Swapping side chains on a minibinder for a Rhodococcus DUF732 protein

The target is a DUF732 domain-containing protein from Rhodococcus.

Target sequence: MPSGFPGPTEPANVDARGQAFLDELKTKGVTVAGNGEIAISTANYICAAKRQGVPNDQISTFVTANVGSEAAASGAEITAEQAGATAQTYIDAASAKYCS

Starting minibinder: NERERRIRRKIRKQKILVFLTKLEIIGAKINIKYWKKELQKAIDGNPNDKDEIRRAELKIEVYQQALELNQLLLRARQETIARLKKQLQ

Here is the predicted structure of the unmutated complex.
């Protein structure tokens, strides 16, 4: 029998801190599209931007735009206020669970 | 009809976003190349100046992450356009 592990047909799966980040988003009521790849990539950007010292308002603006695009891809319509709140959830979750 | 006009407006907005996303990808690639050269200059000039070297490394990292994210977004926006076009029939 094959082992219980997925084969190499997909990119390397989410590591433990990536899963912790996705779980935190789910706990806060945020729905992510697909396999969470865009959400994890957003977290990677957030962490790199914080390390580099990118201004927080610039990080928030960038993530808010990305959240709106992801919502549109899933067919949802959200307000700018909802997108901004979701972006802050992403930033908080990444800071707490993903950025080291 | 009104439904079709709404869908066409969504498609137009998504096409604008695709164009802007492509510009972000180009800009990220240019910045990665620039900061890789700056990193090598910093190493060649004073390998003991770890602050200057680290600063360049952080710049490269942020643009690499922005590049990866924007490439994923480009795919998602293009898929959204395809889905919306199917809704027009």
């Amino acid at each position: 029998m094959p082992s219980g592990f997925p084969g190499p047909t997909e990119p390397a799966n989410v590591d433990a801190r990536g899963q912790a980040f996705l779980d935190e988003l789910k706990t806060k009521g945020v729905t992510v599209a697909g396999n969470g790849e865009i959400a994890i990539s957003t977290a990677n950007y957030i962490c790199a931007a914080k390390r580099q010292g990118v201004p927080n308002d610039q990080i928030s603006t960038f993530v808010t735009a990305n959240v709106g695009s992801e919502a549109a891809a899933s067919g949802a319509e959200i307000t700018a206020e909802q997108a901004g709140a979701t972006a802050q959830t992403y930033i908080d979750a990444a800071s707490a669970k993903y950025c080291s | 009809n009104e439904r079709e006009r709404r869908i066409r407006r969504k498609i137009r907005k998504q096409k604008i976003l695709v164009f802007l996303t492509k510009l972000e990808i180009i800009g990220a690639k240019i910045n990665i190349k620039y900061w890789k050269k700056e990193l090598q200059k910093a190493i060649d000039g004073n390998p003991n100046d770890k602050d200057e070297i680290r600063r360049a490394e952080l710049k490269i990292e942020v643009y690499q992450q922005a590049l990866e994210l924007n490439q994923l977004l480009l795919r998602a926006r293009q898929e959204t356009i395809a889905r919306l076009k199917k809704q027009l029939q």

All structures and changes in binding described here came from computation, not from experiment.

The first trial was K59R, and predicted binding stayed about the same. Lysine at this spot on the binder's second helix lay against the target's Q52, and arginine, also long and positive, did likewise. Elsewhere, binder Q14 reached target A73, while binder R75 lost its salt bridge to target E37. The starting design remained the baseline.

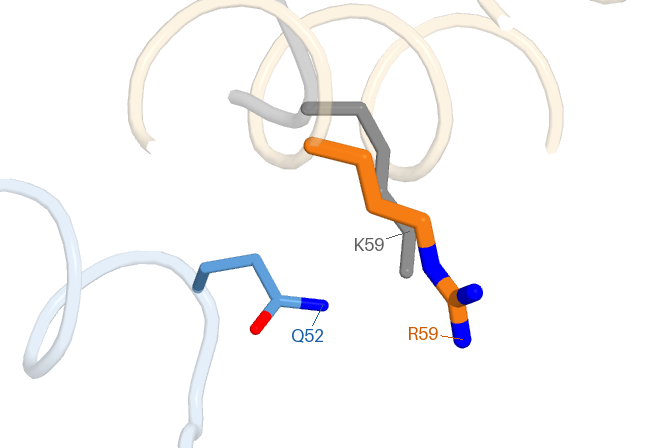
K59R beside the target's Q52, with the old side chain in gray, the new one in orange and target residues in blue. Each close-up shows one of several predicted models, with close polar atoms joined by dashes; only those that persist from model to model count as bonds in the text.

Next came L58Y, which was predicted to bind far worse. The leucine had rested against the target's R51 and Q52, whose side chains offer hydrocarbon stretches beneath their polar tips. With tyrosine, the binder could not be placed reliably, so there were no new contacts to inspect. The ring may have been too bulky for the space.

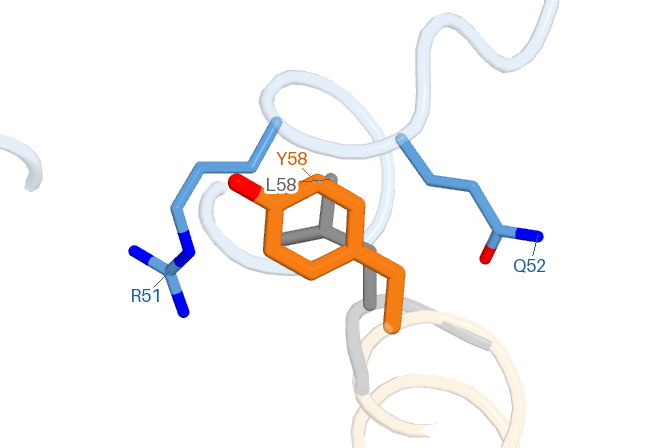
L58Y with the target's R51 and Q52.

R83A left predicted binding essentially unchanged. The arginine, near the end of the second helix, had hydrogen-bonded to the backbone of target A72 and A73. Alanine made no lasting contact, though binder L17 picked up one with target S69. The arginine's hydrogen bonds seemed dispensable, but the baseline was not replaced.

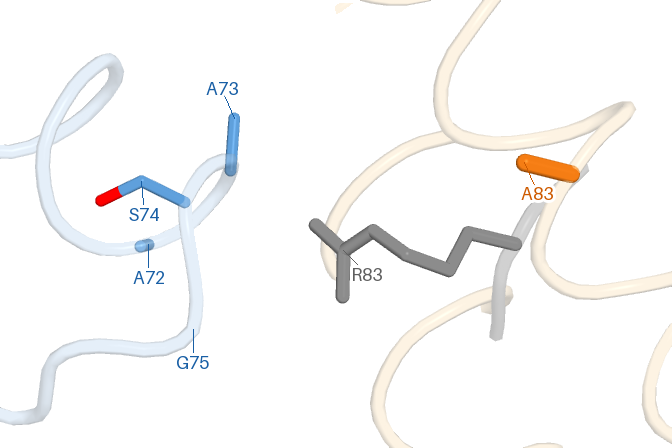
R83A near the target's A72, A73, S74 and G75.

For L58S, the predicted effect was strongly negative. Serine still touched the target's Q52 but no longer reached R51. Binder V62, a helical turn away, lost contact with target Y45 and A49, and the salt bridge from binder R75 to target E37 also went. Taken with the tyrosine result, this suggested that position 58 needs a nonpolar side chain of about leucine's size.

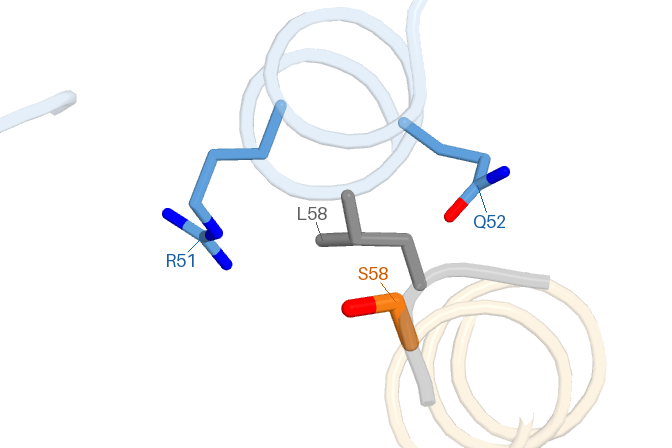
L58S with the target's R51 and Q52.

The swap E68R was computed to be favorable. The glutamate, on the second helix, had only grazed the target's S41, whereas arginine formed a salt bridge with the target's E37. Putting a positive charge in place of a negative one near that acidic residue probably explains the gain. On the binder's first helix, Q14 and L17 also came into contact with target A73 and S69, respectively. This design became the baseline.

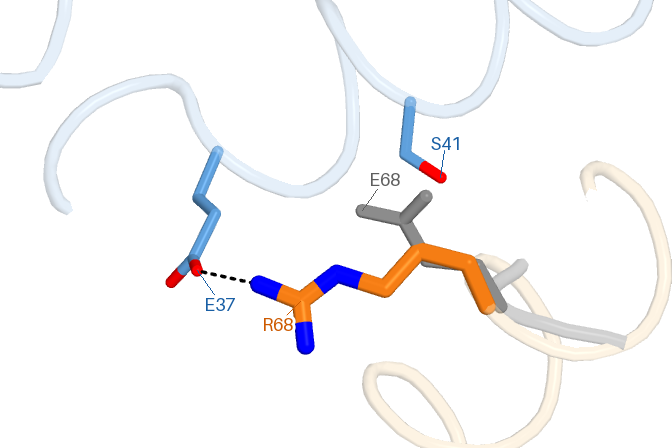
E68R with the target's E37 and S41.

E61M was predicted to bind much worse than the new baseline. The glutamate had sat against the target's A48 and formed a salt bridge with its R51. Methionine is long enough to cover similar ground but has no charge to pair with arginine. Losing that pairing is a likely cause, though the modelled complex was too uncertain to show where the methionine went.

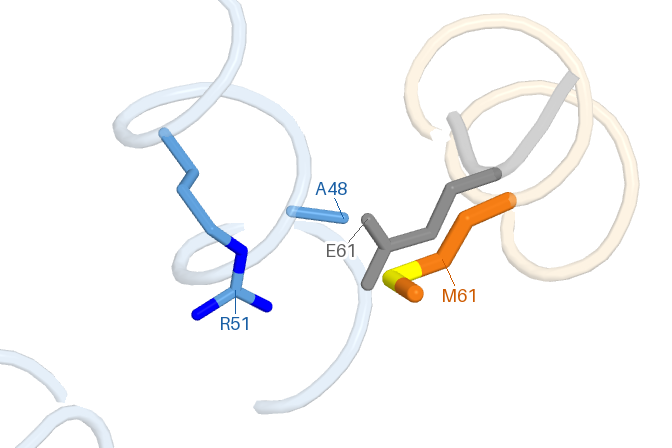
E61M with the target's A48 and R51.

With K59I, the predicted effect was positive. Isoleucine leaned on the target's Q52 just as lysine had, while binder L17, Q65 and L69 lost touch with target S69, A48 and T42, respectively, so the contacts do not account for the improvement. Since arginine had made no difference here, one possibility is that shedding a positive charge near the target's R51 helped. The swap joined E68R in the baseline.

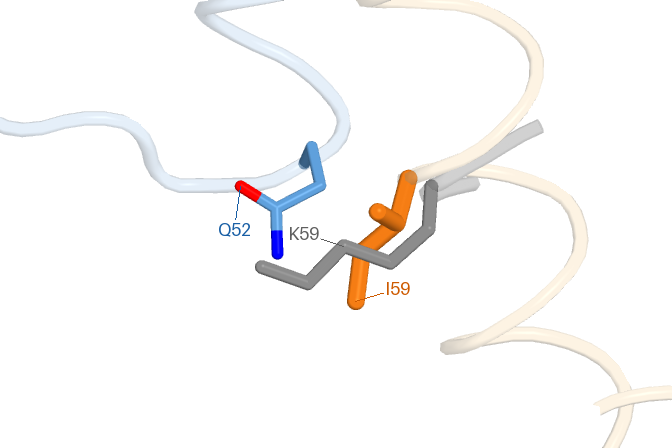
K59I beside the target's Q52.

L69H was computed to be highly unfavorable. The leucine, in the middle of the binding helix, had nestled against the target's S41 and F62, with a backbone hydrogen bond to S41 as well. The histidine variant yielded no trustworthy arrangement of the two proteins. A rigid, polar ring was presumably a poor substitute for leucine next to a phenylalanine.

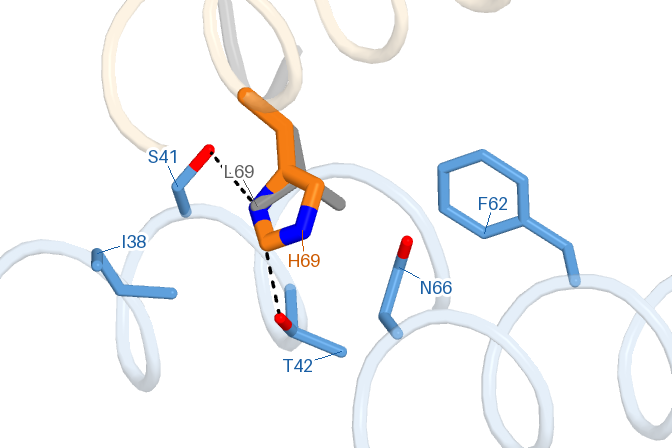
L69H among the target's I38, S41, T42, F62 and N66.

The trial of K85E was neutral in the prediction. Neither lysine nor glutamate at this position, close to the binder's C-terminus, kept up any contact with the target. That probably explains why even a charge reversal mattered so little, and the baseline kept its lysine.

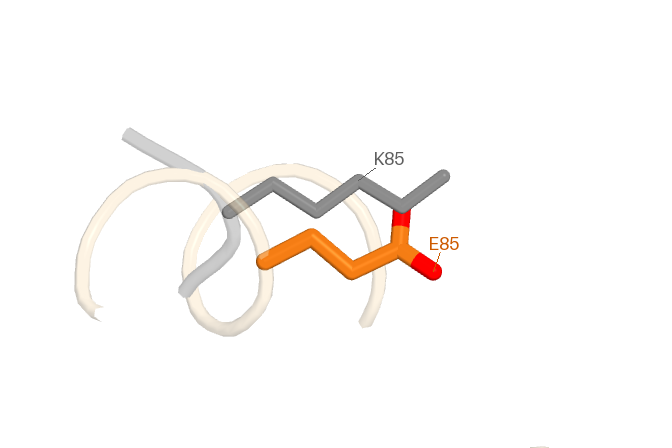
K85E, with no target residue near enough to be drawn.

R77L was predicted to bind better. The arginine, on the second helix, had hydrogen-bonded to the target's S69, while leucine settled against the target's A73, whose methyl group is a natural partner for a nonpolar side chain. Binder Q14 gained contact with target A72, including a hydrogen bond to its backbone. Binder V62 met target Y45, although binder L69 parted from target F62. A closer fit around the two alanines may have outweighed the losses, and the swap was added to the baseline.

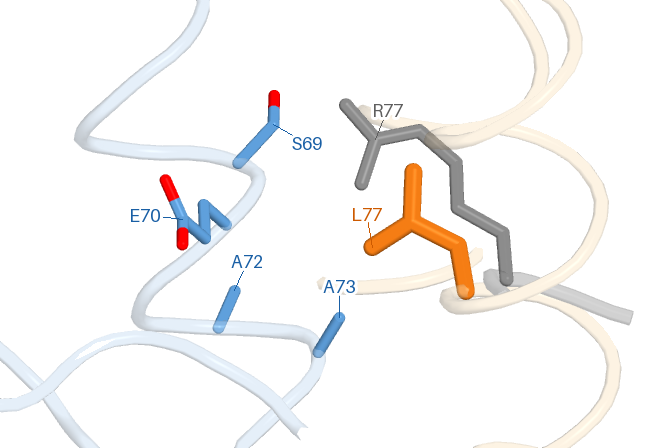
R77L with the target's S69, E70, A72 and A73.

T80I made little difference to predicted binding. The threonine, about a turn further along the helix, had touched the target's A73 and hydrogen-bonded to its backbone. Isoleucine kept the contact but has no hydroxyl to make the bond, which apparently was not essential. Threonine stayed.

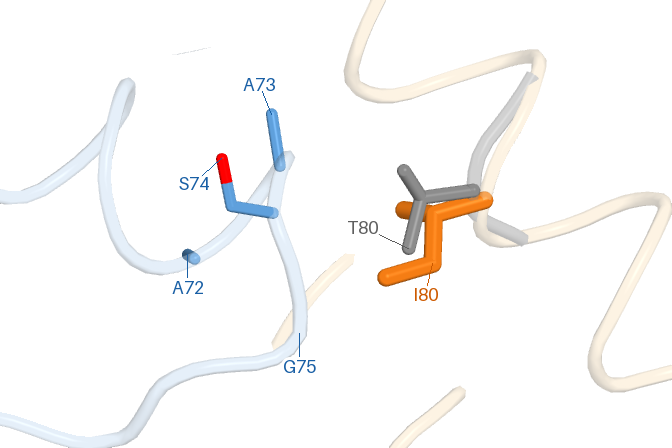
T80I near the target's A72, A73, S74 and G75.

For R68K, the computed outcome was roughly level with the baseline. Arginine's salt bridge to the target's E37 disappeared, and lysine merely brushed the target's S41. This refined the reading of E68R: the benefit may have come more from exchanging negative charge for positive near E37 than from one particular salt bridge. Arginine was retained.

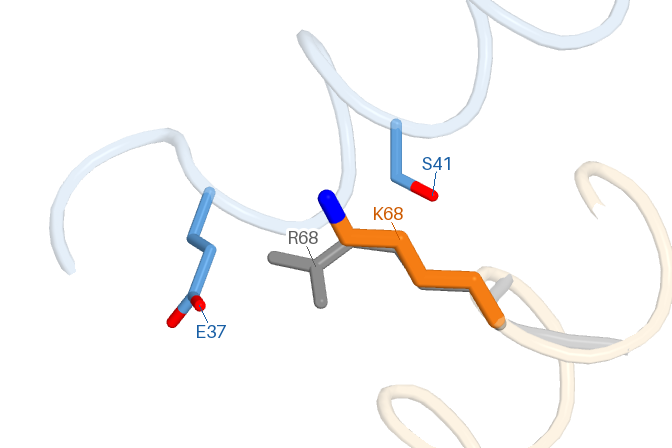
R68K with the target's E37 and S41.

E24D had no appreciable predicted effect. The glutamate, on the binder's first helix, had only skimmed the target's F62, and the shorter aspartate had no consistent contact at all. There was probably little to lose, and the baseline stood.

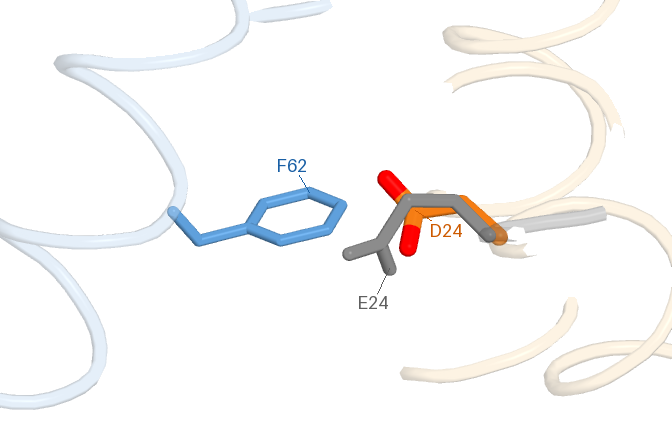
E24D near the target's F62.

The predicted effect of L77Y was negative. Tyrosine kept leucine's contact with the target's A73 and hydrogen-bonded to its S69, as the original arginine had. Binder L69 regained target F62, but binder Q14, V62 and A66 lost packing against target A72, V54 and Y45, respectively. Both residues that bonded to S69 trailed leucine in the predictions, which suggested that a larger side chain here disturbs the fit elsewhere. Leucine stayed in place.

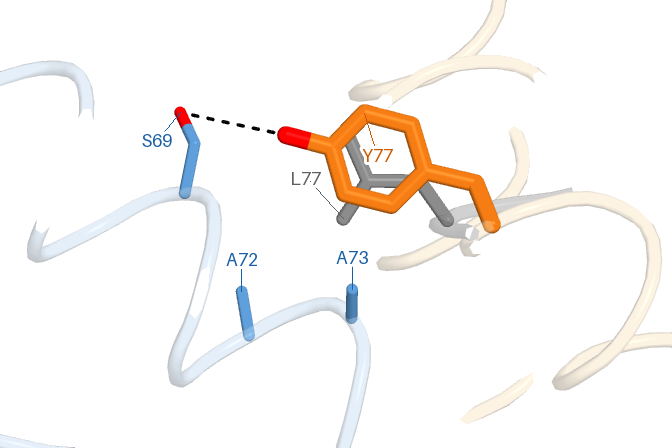
L77Y with the target's S69, A72 and A73.

T80D was predicted to bind about as well as the baseline. Like isoleucine, aspartate stayed against the target's A73 without threonine's hydrogen bond to the backbone. The position seemed to tolerate a negative charge as readily as a nonpolar group, and the swap was not carried forward.

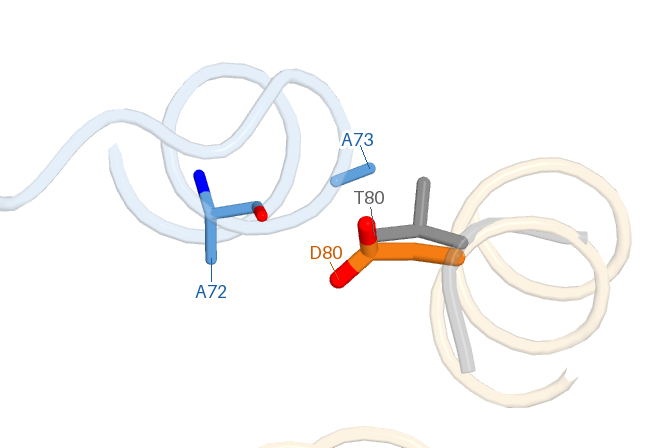
T80D near the target's A72 and A73.

T80H was computed to be neutral. Histidine preserved both the contact with the target's A73 and the hydrogen bond to its backbone, and it also reached G75 in the adjoining target loop. The extra reach brought no clear advantage, so threonine remained.

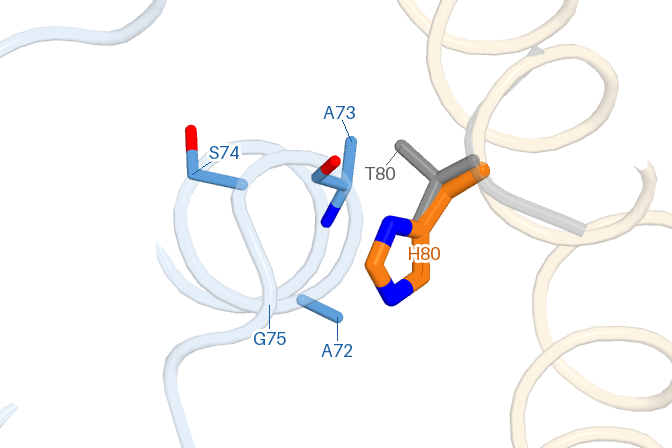
T80H with the target's A72, A73, S74 and G75.

The best design overall combined E68R, K59I and R77L, and it was predicted to bind far better than the starting minibinder, with a confidently modelled interface.

Final sequence: NERERRIRRKIRKQKILVFLTKLEIIGAKINIKYWKKELQKAIDGNPNDKDEIRRAELIIEVYQQALRLNQLLLRALQETIARLKKQLQ

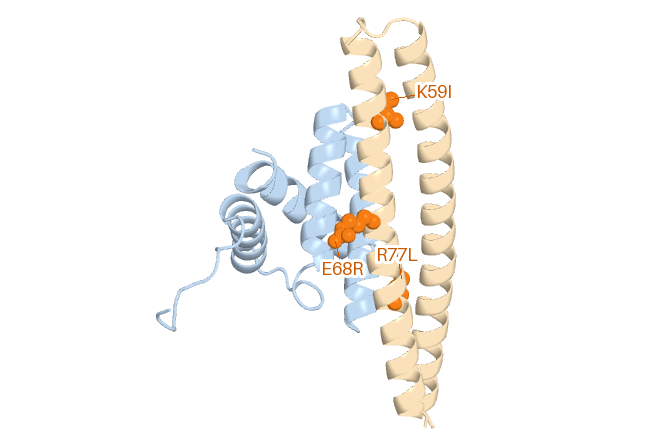
The final complex, with the target in pale blue, the binder in pale orange and the side chains that differ from the start as orange spheres.

Against this target, the predictions favor a long helix laid across a largely helical surface. The binder positions most sensitive to the swaps tried were 58, 61 and 69. They favor leucine at 58 against target R51 and Q52, glutamate at 61 to pair with target R51, and leucine at 69 against target S41, T42 and N66. Binder V62, Q65 and A66 cover target Y45, binder L72 and L73 meet target I38, and binder K13 and Q14 reach target E77 and A72, though none of these was tested by a swap.

Around that core, the predictions favor a positive side chain at binder position 68, near target E37, and medium-sized nonpolar ones at 59 and 77: isoleucine beside target Q52 and leucine against target A73. Binder positions 24, 80, 83 and 85 were indifferent to the swaps tried. The things to avoid, going by the computed results, are a bulky ring or a small polar residue at 58, loss of the acid at 61, histidine at 69, an acid at 68, and a large side chain at 77, even one that offers a hydrogen bond to the target's S69.